Side chains at the interface of a nanobody and the thioesterase YigI

Target, the medium/long-chain acyl-CoA thioesterase YigI from Enterobacterales: MSATLLTPEAALQLVGEIFVYHMPFNRALGLELERYEKEYAQLAFNNQPTLVGNWAQSILHGGAIASALDVAAGLVCVGSTLTRHDSITEEELRQRLSRMGTIDLRVDYLRPGRGQRFTASSTLLRAGNKVAVARVELHNEEQVYIASATATYMVG

Starting nanobody: QVQLQESGGGLVQAGGSLRLSCAASGSSGIVLSEGWYRQAPGKLRELVAAILRSGFTFYADSVKGRFTISRDNAKNTVYLQMNSLKAEDTAVYYCNAYAKPDNQHRDYWGQGTQVTVSS

Backbone model:
Amino acid sequence: MSATLLTPEAALQLVGEIFVYHMPFNRALGLELERYEKEYAQLAFNNQPTLVGNWAQSILHGGAIASALDVAAGLVCVGSTLTRHDSITEEELRQRLSRMGTIDLRVDYLRPGRGQRFTASSTLLRAGNKVAVARVELHNEEQVYIASATATYMVG
Amino acid sequence: QVQLQESGGGLVQAGGSLRLSCAASGSSGIVLSEGWYRQAPGKLRELVAAILRSGFTFYADSVKGRFTISRDNAKNTVYLQMNSLKAEDTAVYYCNAYAKPDNQHRDYWGQGTQVTVSS
Repeated sequence: MSATLLTPEAALQLVGEIFVYHMPFNRALGLELERYEKEYAQLAFNNQPTLVGNWAQSILHGGAIASALDVAAGLVCVGSTLTRHDSITEEELRQRLSRMGTIDLRVDYLRPGRGQRFTASSTLLRAGNKVAVARVELHNEEQVYIASATATYMVG
Repeated sequence: QVQLQESGGGLVQAGGSLRLSCAASGSSGIVLSEGWYRQAPGKLRELVAAILRSGFTFYADSVKGRFTISRDNAKNTVYLQMNSLKAEDTAVYYCNAYAKPDNQHRDYWGQGTQVTVSS
């Protein structure tokens, strides 16, 4: 029913709201969208008891780290794909999102996930018609480099 | 803290209509997403409809075209207009809000309101 045309900026805003503030799992992680641009995304989240893997030292669970990186990668891969043209309709955006998802995520855990607040940032490495690739990094509030990932995302 | 109060549930004949209301009270901060979920006995709670801060809406396939979610920001109230009701719509309906009233995002849930659709 909606033939509403979205500018690239409006499309990014909508994708960000869907990924970060609508999806239940991402709500449970406490993700916050800090920046979202055509080829860059930045999420943040606070440490909390449910995210801890090492109970004695309040170190983030590796799965929490991987999940945050996955969401950041998805944002940049999806956002870049949906903003290739000057506009996209809401209906087309809904249809394309329903077919998109993570193909592969390879995480390198570099340092223990210590800290109070973490930032996951993603950069688009390549965008094809069917597949996009992103690089993602996780840092804490003191800029300690905790983890790195490369993600392949189905976009077509 | 945010408190959510549902109203408008009840018994209705198939083909009929109901309008659910969810009034929010307390200190909500920025509300990022609001929605309605439902749960029938023995089933998982499922999304019925959601409305994002931008105004973008989602509907479950089973209710698309029959239900409409809307929001009145002046009243801090979210509505679910349910038309052409079917027996399979019978469930407890829960209001949900995702908001940041302090430094932490949280999901808030109402107590639920029963909707029963008779054949």

The target's site comprised helical residues, including Leu14, Glu17, Ile18, Tyr21, His22, Arg27, Glu90 and Arg94, with strand residues such as Glu32 and Asn46 and neighboring loops. Numbering runs sequentially along each chain rather than by an antibody scheme. All structures were modelled, and all binding effects were predicted from those models, not measured. Each variant was compared with the reference, the best design so far, initially the starting nanobody.

Per the model, L32Y, F56Y and Q104E together probably left recognition of the target intact. Binder Tyr32 in CDR1 lay against target Tyr21, as leucine had. In CDR2, Tyr56 kept phenylalanine's packing on target Leu14 and Glu90 but lost Arg94, as did the backbone of neighboring Thr57. Glu104 in CDR3 found no stable partner. The reference stayed.

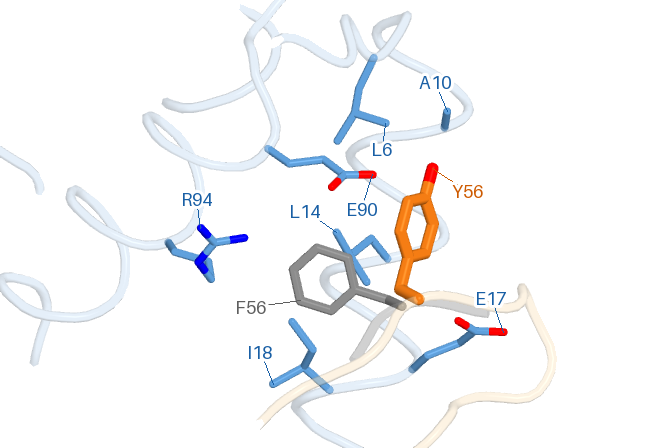
F56Y near target Leu14, Glu90 and Arg94, with the old side chain gray, the new one orange and target residues blue. Here and below, any dashes link polar atoms that lie close in one sampled model; the discussion ignores those that don't recur across predictions.

The thing to know about L32P, S33A and Y98T is that they greatly weakened the predicted interaction. No reliable binding arrangement emerged. Binder Tyr98 in CDR3 had rested on target Tyr21 and Arg27 and hydrogen-bonded to the Arg27 backbone. Threonine was probably too short for that, while proline may have distorted CDR1.

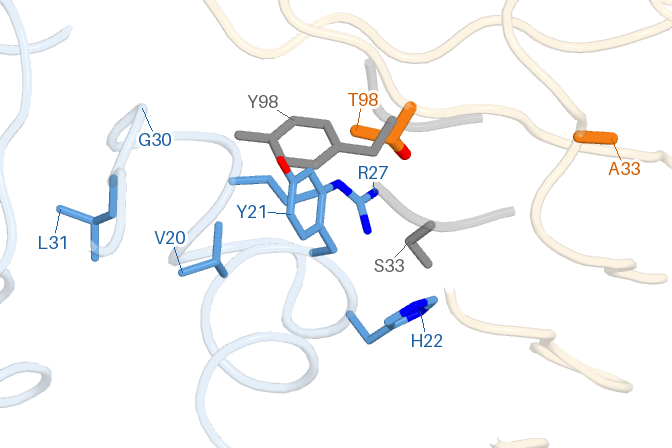
Y98T and S33A near target Tyr21, His22 and Arg27.

Consider R53Q with Q104E: predicted affinity was neither appreciably raised nor lowered. Binder residue 53 only grazed target Glu17, whether arginine or glutamine, and Glu104 gave up a marginal approach to target Asn46 and Gln48. Neither position appeared to contribute much here, and the reference stayed.

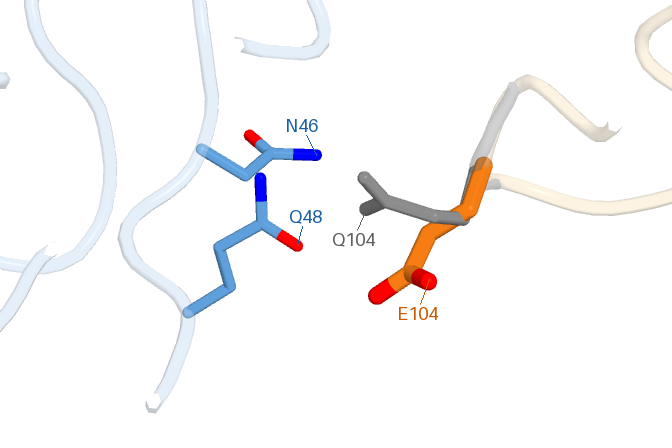
Q104E near target Asn46 and Gln48.

With A50P and N96G, the binder was expected to bind far less tightly. Pro50 packed on target His22, which alanine had hardly reached, and binder Ser33 gained contacts with Tyr21 and His22. However, Gly96 could not replace asparagine's hydrogen bond to target Arg27, binder Ser54 lost a hydrogen bond to Glu17, and binder Phe58 left His22. The losses apparently outweighed the gains.

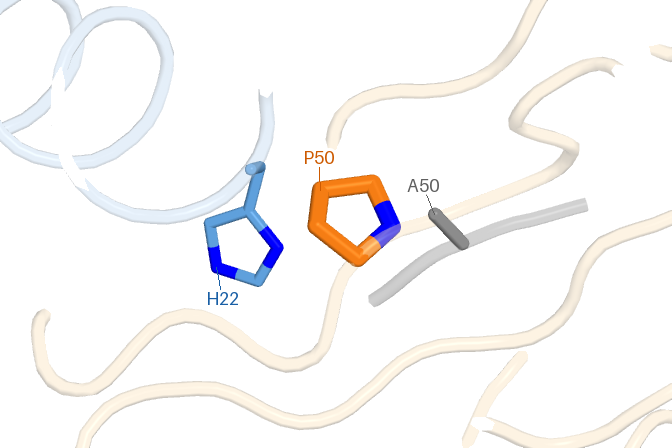
A50P beside target His22.

Predicted affinity following F58L and Q104I turned out much lower. The model could not place this binder with confidence. Its Phe58 in CDR2 had covered target Ile18 and His22, and leucine, although hydrophobic, lacks that broad, flat face. Position 104 had been peripheral, making the lost ring the likelier cause.

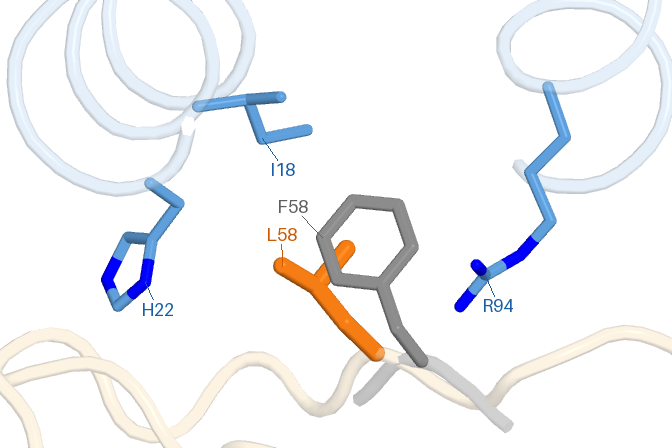
F58L near target Ile18, His22 and Arg94.

The computed effect of F56R and Y98F on binding was strongly negative, and no dependable complex was found. Arginine put a positive charge where the binder's Phe56 had packed on target Leu14, Glu90 and Arg94, possibly repelling the last. Phe98 retained a ring but lacked the hydroxyl that presumably bonded to the target's Arg27 backbone.

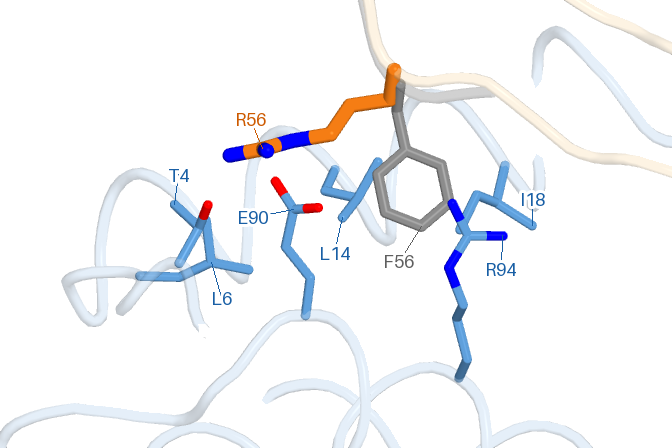
F56R, laid onto the earlier design's pose, near target Leu14, Glu90 and Arg94.

Per the model, S54T, F58H and Y98F probably impaired recognition severely. These conservative-looking replacements left the binder's placement uncertain. Thr54 added a methyl group where serine had hydrogen-bonded to target Glu17, His58 offered target Ile18 a smaller, more polar ring, and the hydroxyl at 98 was again missing. Any of these could have mattered.

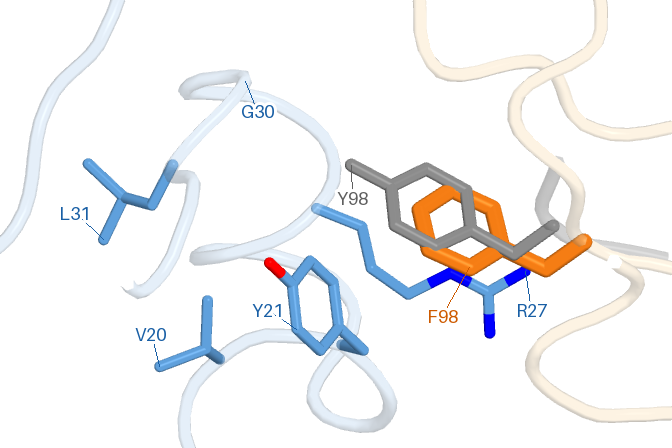
Y98F near target Tyr21 and Arg27.

F56D and T57Y greatly weakened the predicted interaction. No convincing complex remained. Aspartate is short and charged, plausibly a poor substitute for a ring beside target Leu14 and the acidic Glu90. Binder Thr57 had bonded to target Arg94 through its backbone, which tyrosine shares, so any harm there was probably indirect.

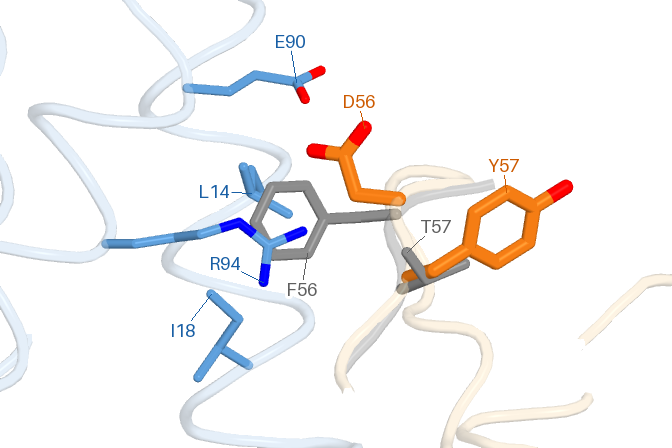
F56D and T57Y, laid onto the earlier design's pose, near target Leu14, Glu90 and Arg94.

Consider L32F with A50L: predicted affinity was sharply lowered, and the binding arrangement was unresolved. Binder position 32 had already accepted an aromatic ring against target Tyr21. Suspicion therefore fell more on Leu50, which added bulk where alanine had sat at the edge of target His22.

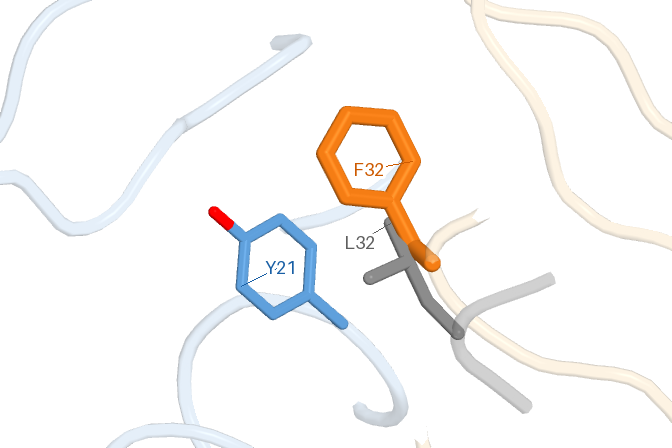
L32F beside target Tyr21.

With R53N, S54G and F58Y, the binder was expected to bind much less tightly. It found no well-defined position. Gly54 removed the serine hydroxyl that had bonded to target Glu17 and may have loosened CDR2. Tyr58 added a hydroxyl near target Ile18 and His22, where there may have been no room or partner for it.

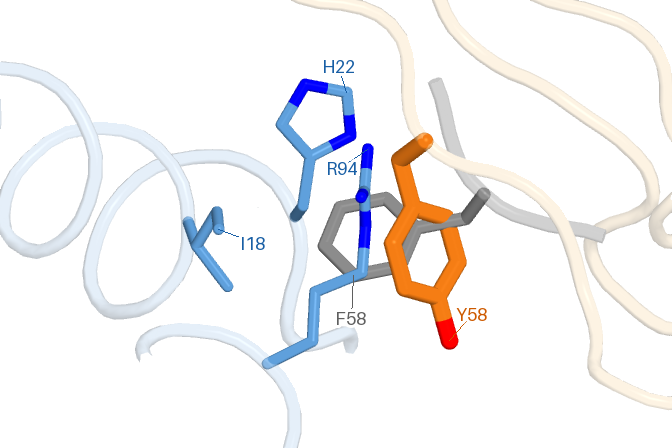
F58Y near target Ile18, His22 and Arg94.

Predicted affinity following F58Y, N96D and Y98R turned out far lower. Again the complex could not be modelled reliably. Asp96 might have paired with target Arg27, but Arg98 would have brought a like charge to that same residue while removing the ring against target Tyr21. The Phe58 contact was altered too.

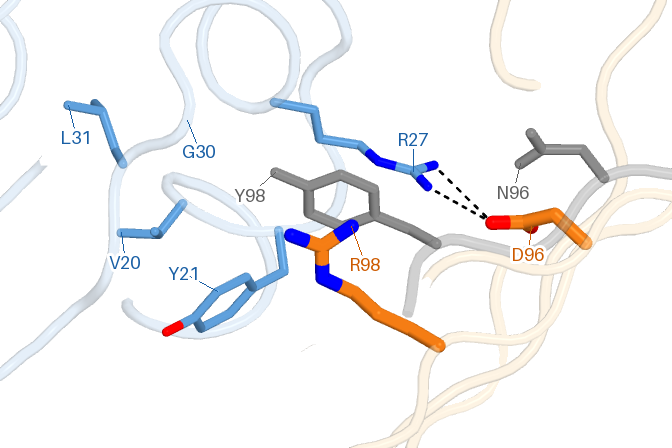
Y98R and N96D near target Tyr21 and Arg27.

The computed effect of F58W, Y98S and N103M was strongly negative, with no trustworthy arrangement to inspect. Tryptophan may have been too large against target Ile18 and His22, and serine too small to span target Tyr21 and Arg27. Binder Asn103 had only skirted target Glu32 and Asn46.

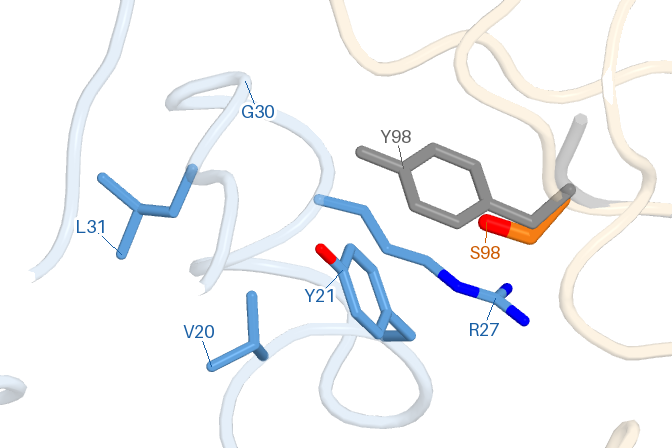
Y98S, laid onto the earlier design's pose, near target Tyr21 and Arg27.

Per the model, S33M, S54Y and F58L probably impaired recognition. Met33 packed on target His22, and Tyr54 reached target Ala10, Gln13 and Leu14, but abandoned serine's hydrogen bonds to Glu17. Binder Arg53 formed a salt bridge there instead. Leu58 lost Ile18 and His22, and binder Asn96 lost Arg27. The interface seemed to have shifted into a poorer fit.

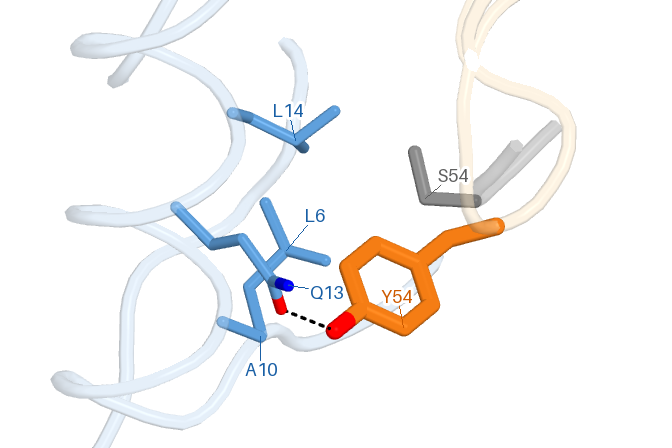
S54Y near target Ala10, Gln13 and Leu14, with the old binder laid onto the new pose.

The thing to know about L32Y, Q104E and H105P is that they greatly strengthened the predicted interaction. Binder Tyr32 still packed on target Tyr21, and Glu104 now hydrogen-bonded to target Asn46. Pro105 kept histidine's contact with target Glu32 but traded Tyr21 for Gly30. The first two replacements had appeared in neutral variants, suggesting that proline helped shape CDR3, though it was never tested alone. This variant became the reference.

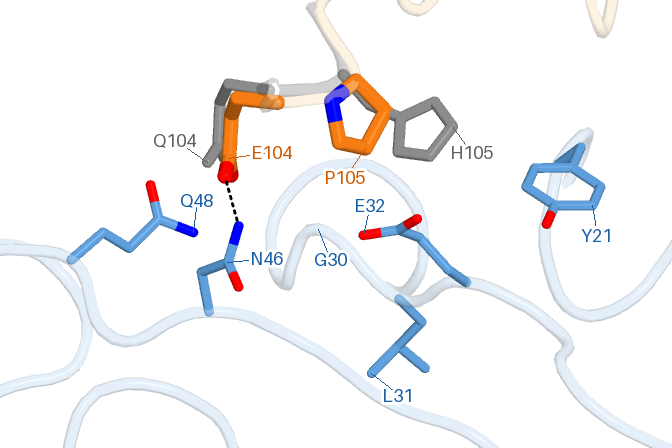
H105P and Q104E near target Gly30, Glu32 and Asn46.

Consider F56I, Y98F and K100V: relative to the new reference, predicted affinity was greatly lowered. Ile56 still packed on target Leu14 and Glu90, and added Arg94. Phe98 remained against target Tyr21 and Arg27 but lost the hydrogen bond to the Arg27 backbone, while Val100 gave up lysine's salt bridge to target Glu32. Those polar losses offered the likeliest explanation, and the reference stayed.

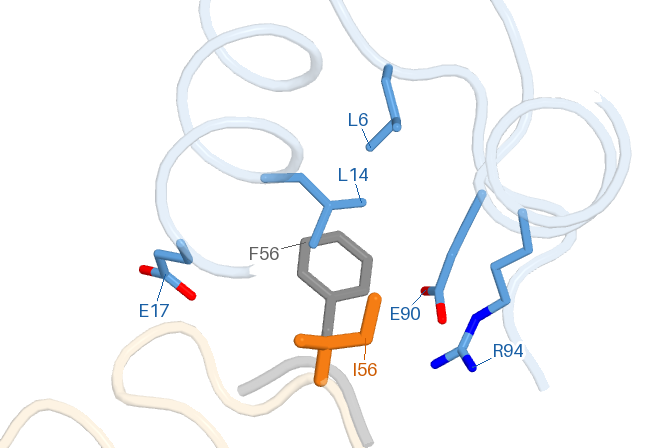
F56I near target Leu14, Glu90 and Arg94.

With S33E and E104I, the binder was expected to bind more tightly. Binder Ser33 had only brushed target Tyr21 and Arg27. The longer, negative glutamate formed a salt bridge with Arg27 and both packed on and hydrogen-bonded to target His22. Ile104 exchanged the hydrogen bond to target Asn46 for packing on Gln48. Charge pairing plausibly helped, although the replacements were not separated. Both were carried into the new reference.

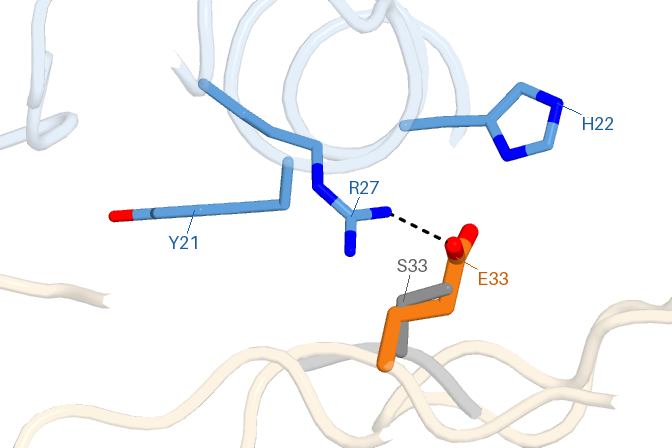
S33E near target Tyr21, His22 and Arg27.

Predicted affinity following A50L and P105I turned out much lower. Leu50 reached target His22 no better than alanine. Ile105 kept target Gly30 and Glu32 and added Tyr21, but binder Ile104 lost Gln48 and binder Phe56 lost Leu6. These modest changes hardly explained so large a drop; crowding at 50 or losing proline's rigidity may have contributed. The reference stayed.

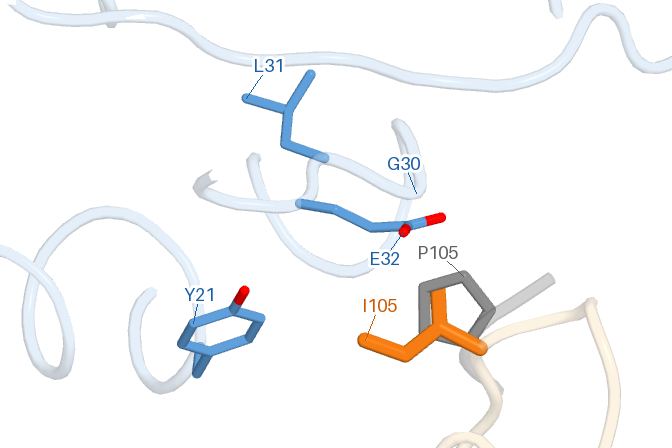
P105I near target Tyr21, Gly30 and Glu32.

The best design overall carried L32Y, S33E, Q104I and H105P. It had a confidently modelled interface and was predicted to bind far better than the starting nanobody.

Final nanobody: QVQLQESGGGLVQAGGSLRLSCAASGSSGIVYEEGWYRQAPGKLRELVAAILRSGFTFYADSVKGRFTISRDNAKNTVYLQMNSLKAEDTAVYYCNAYAKPDNIPRDYWGQGTQVTVSS

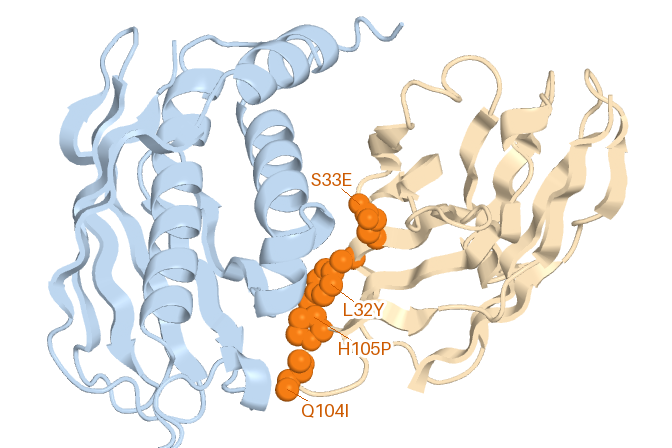
The final complex, with the target pale blue, the binder pale orange and side chains differing from the start as orange spheres.

The predictions favored aromatic packing combined with well-placed polar groups. On the binder, this meant Phe58 against target Ile18 and His22, an aromatic residue at 56 over Leu14 and Glu90, and Tyr32 and Tyr98 against Tyr21, with Tyr98 also bonding to the Arg27 backbone. Target Arg27 was well served by binder Glu33, Asn96 and Asp107, target Glu17 by the small hydroxyl of Ser54, and target Glu32 by the positive Lys100. Proline was favored at 105, beside target Gly30 and Glu32, while 104 accommodated either glutamate or isoleucine.

The predictions disfavored every variant that replaced binder Phe58, Tyr98 or Ser54, even conservatively, as well as those that enlarged Ala50, put a charge at 56 or removed the side chain's polar group at 96 or 100. Because replacements always came in groups, these preferences remain inferences about individual positions.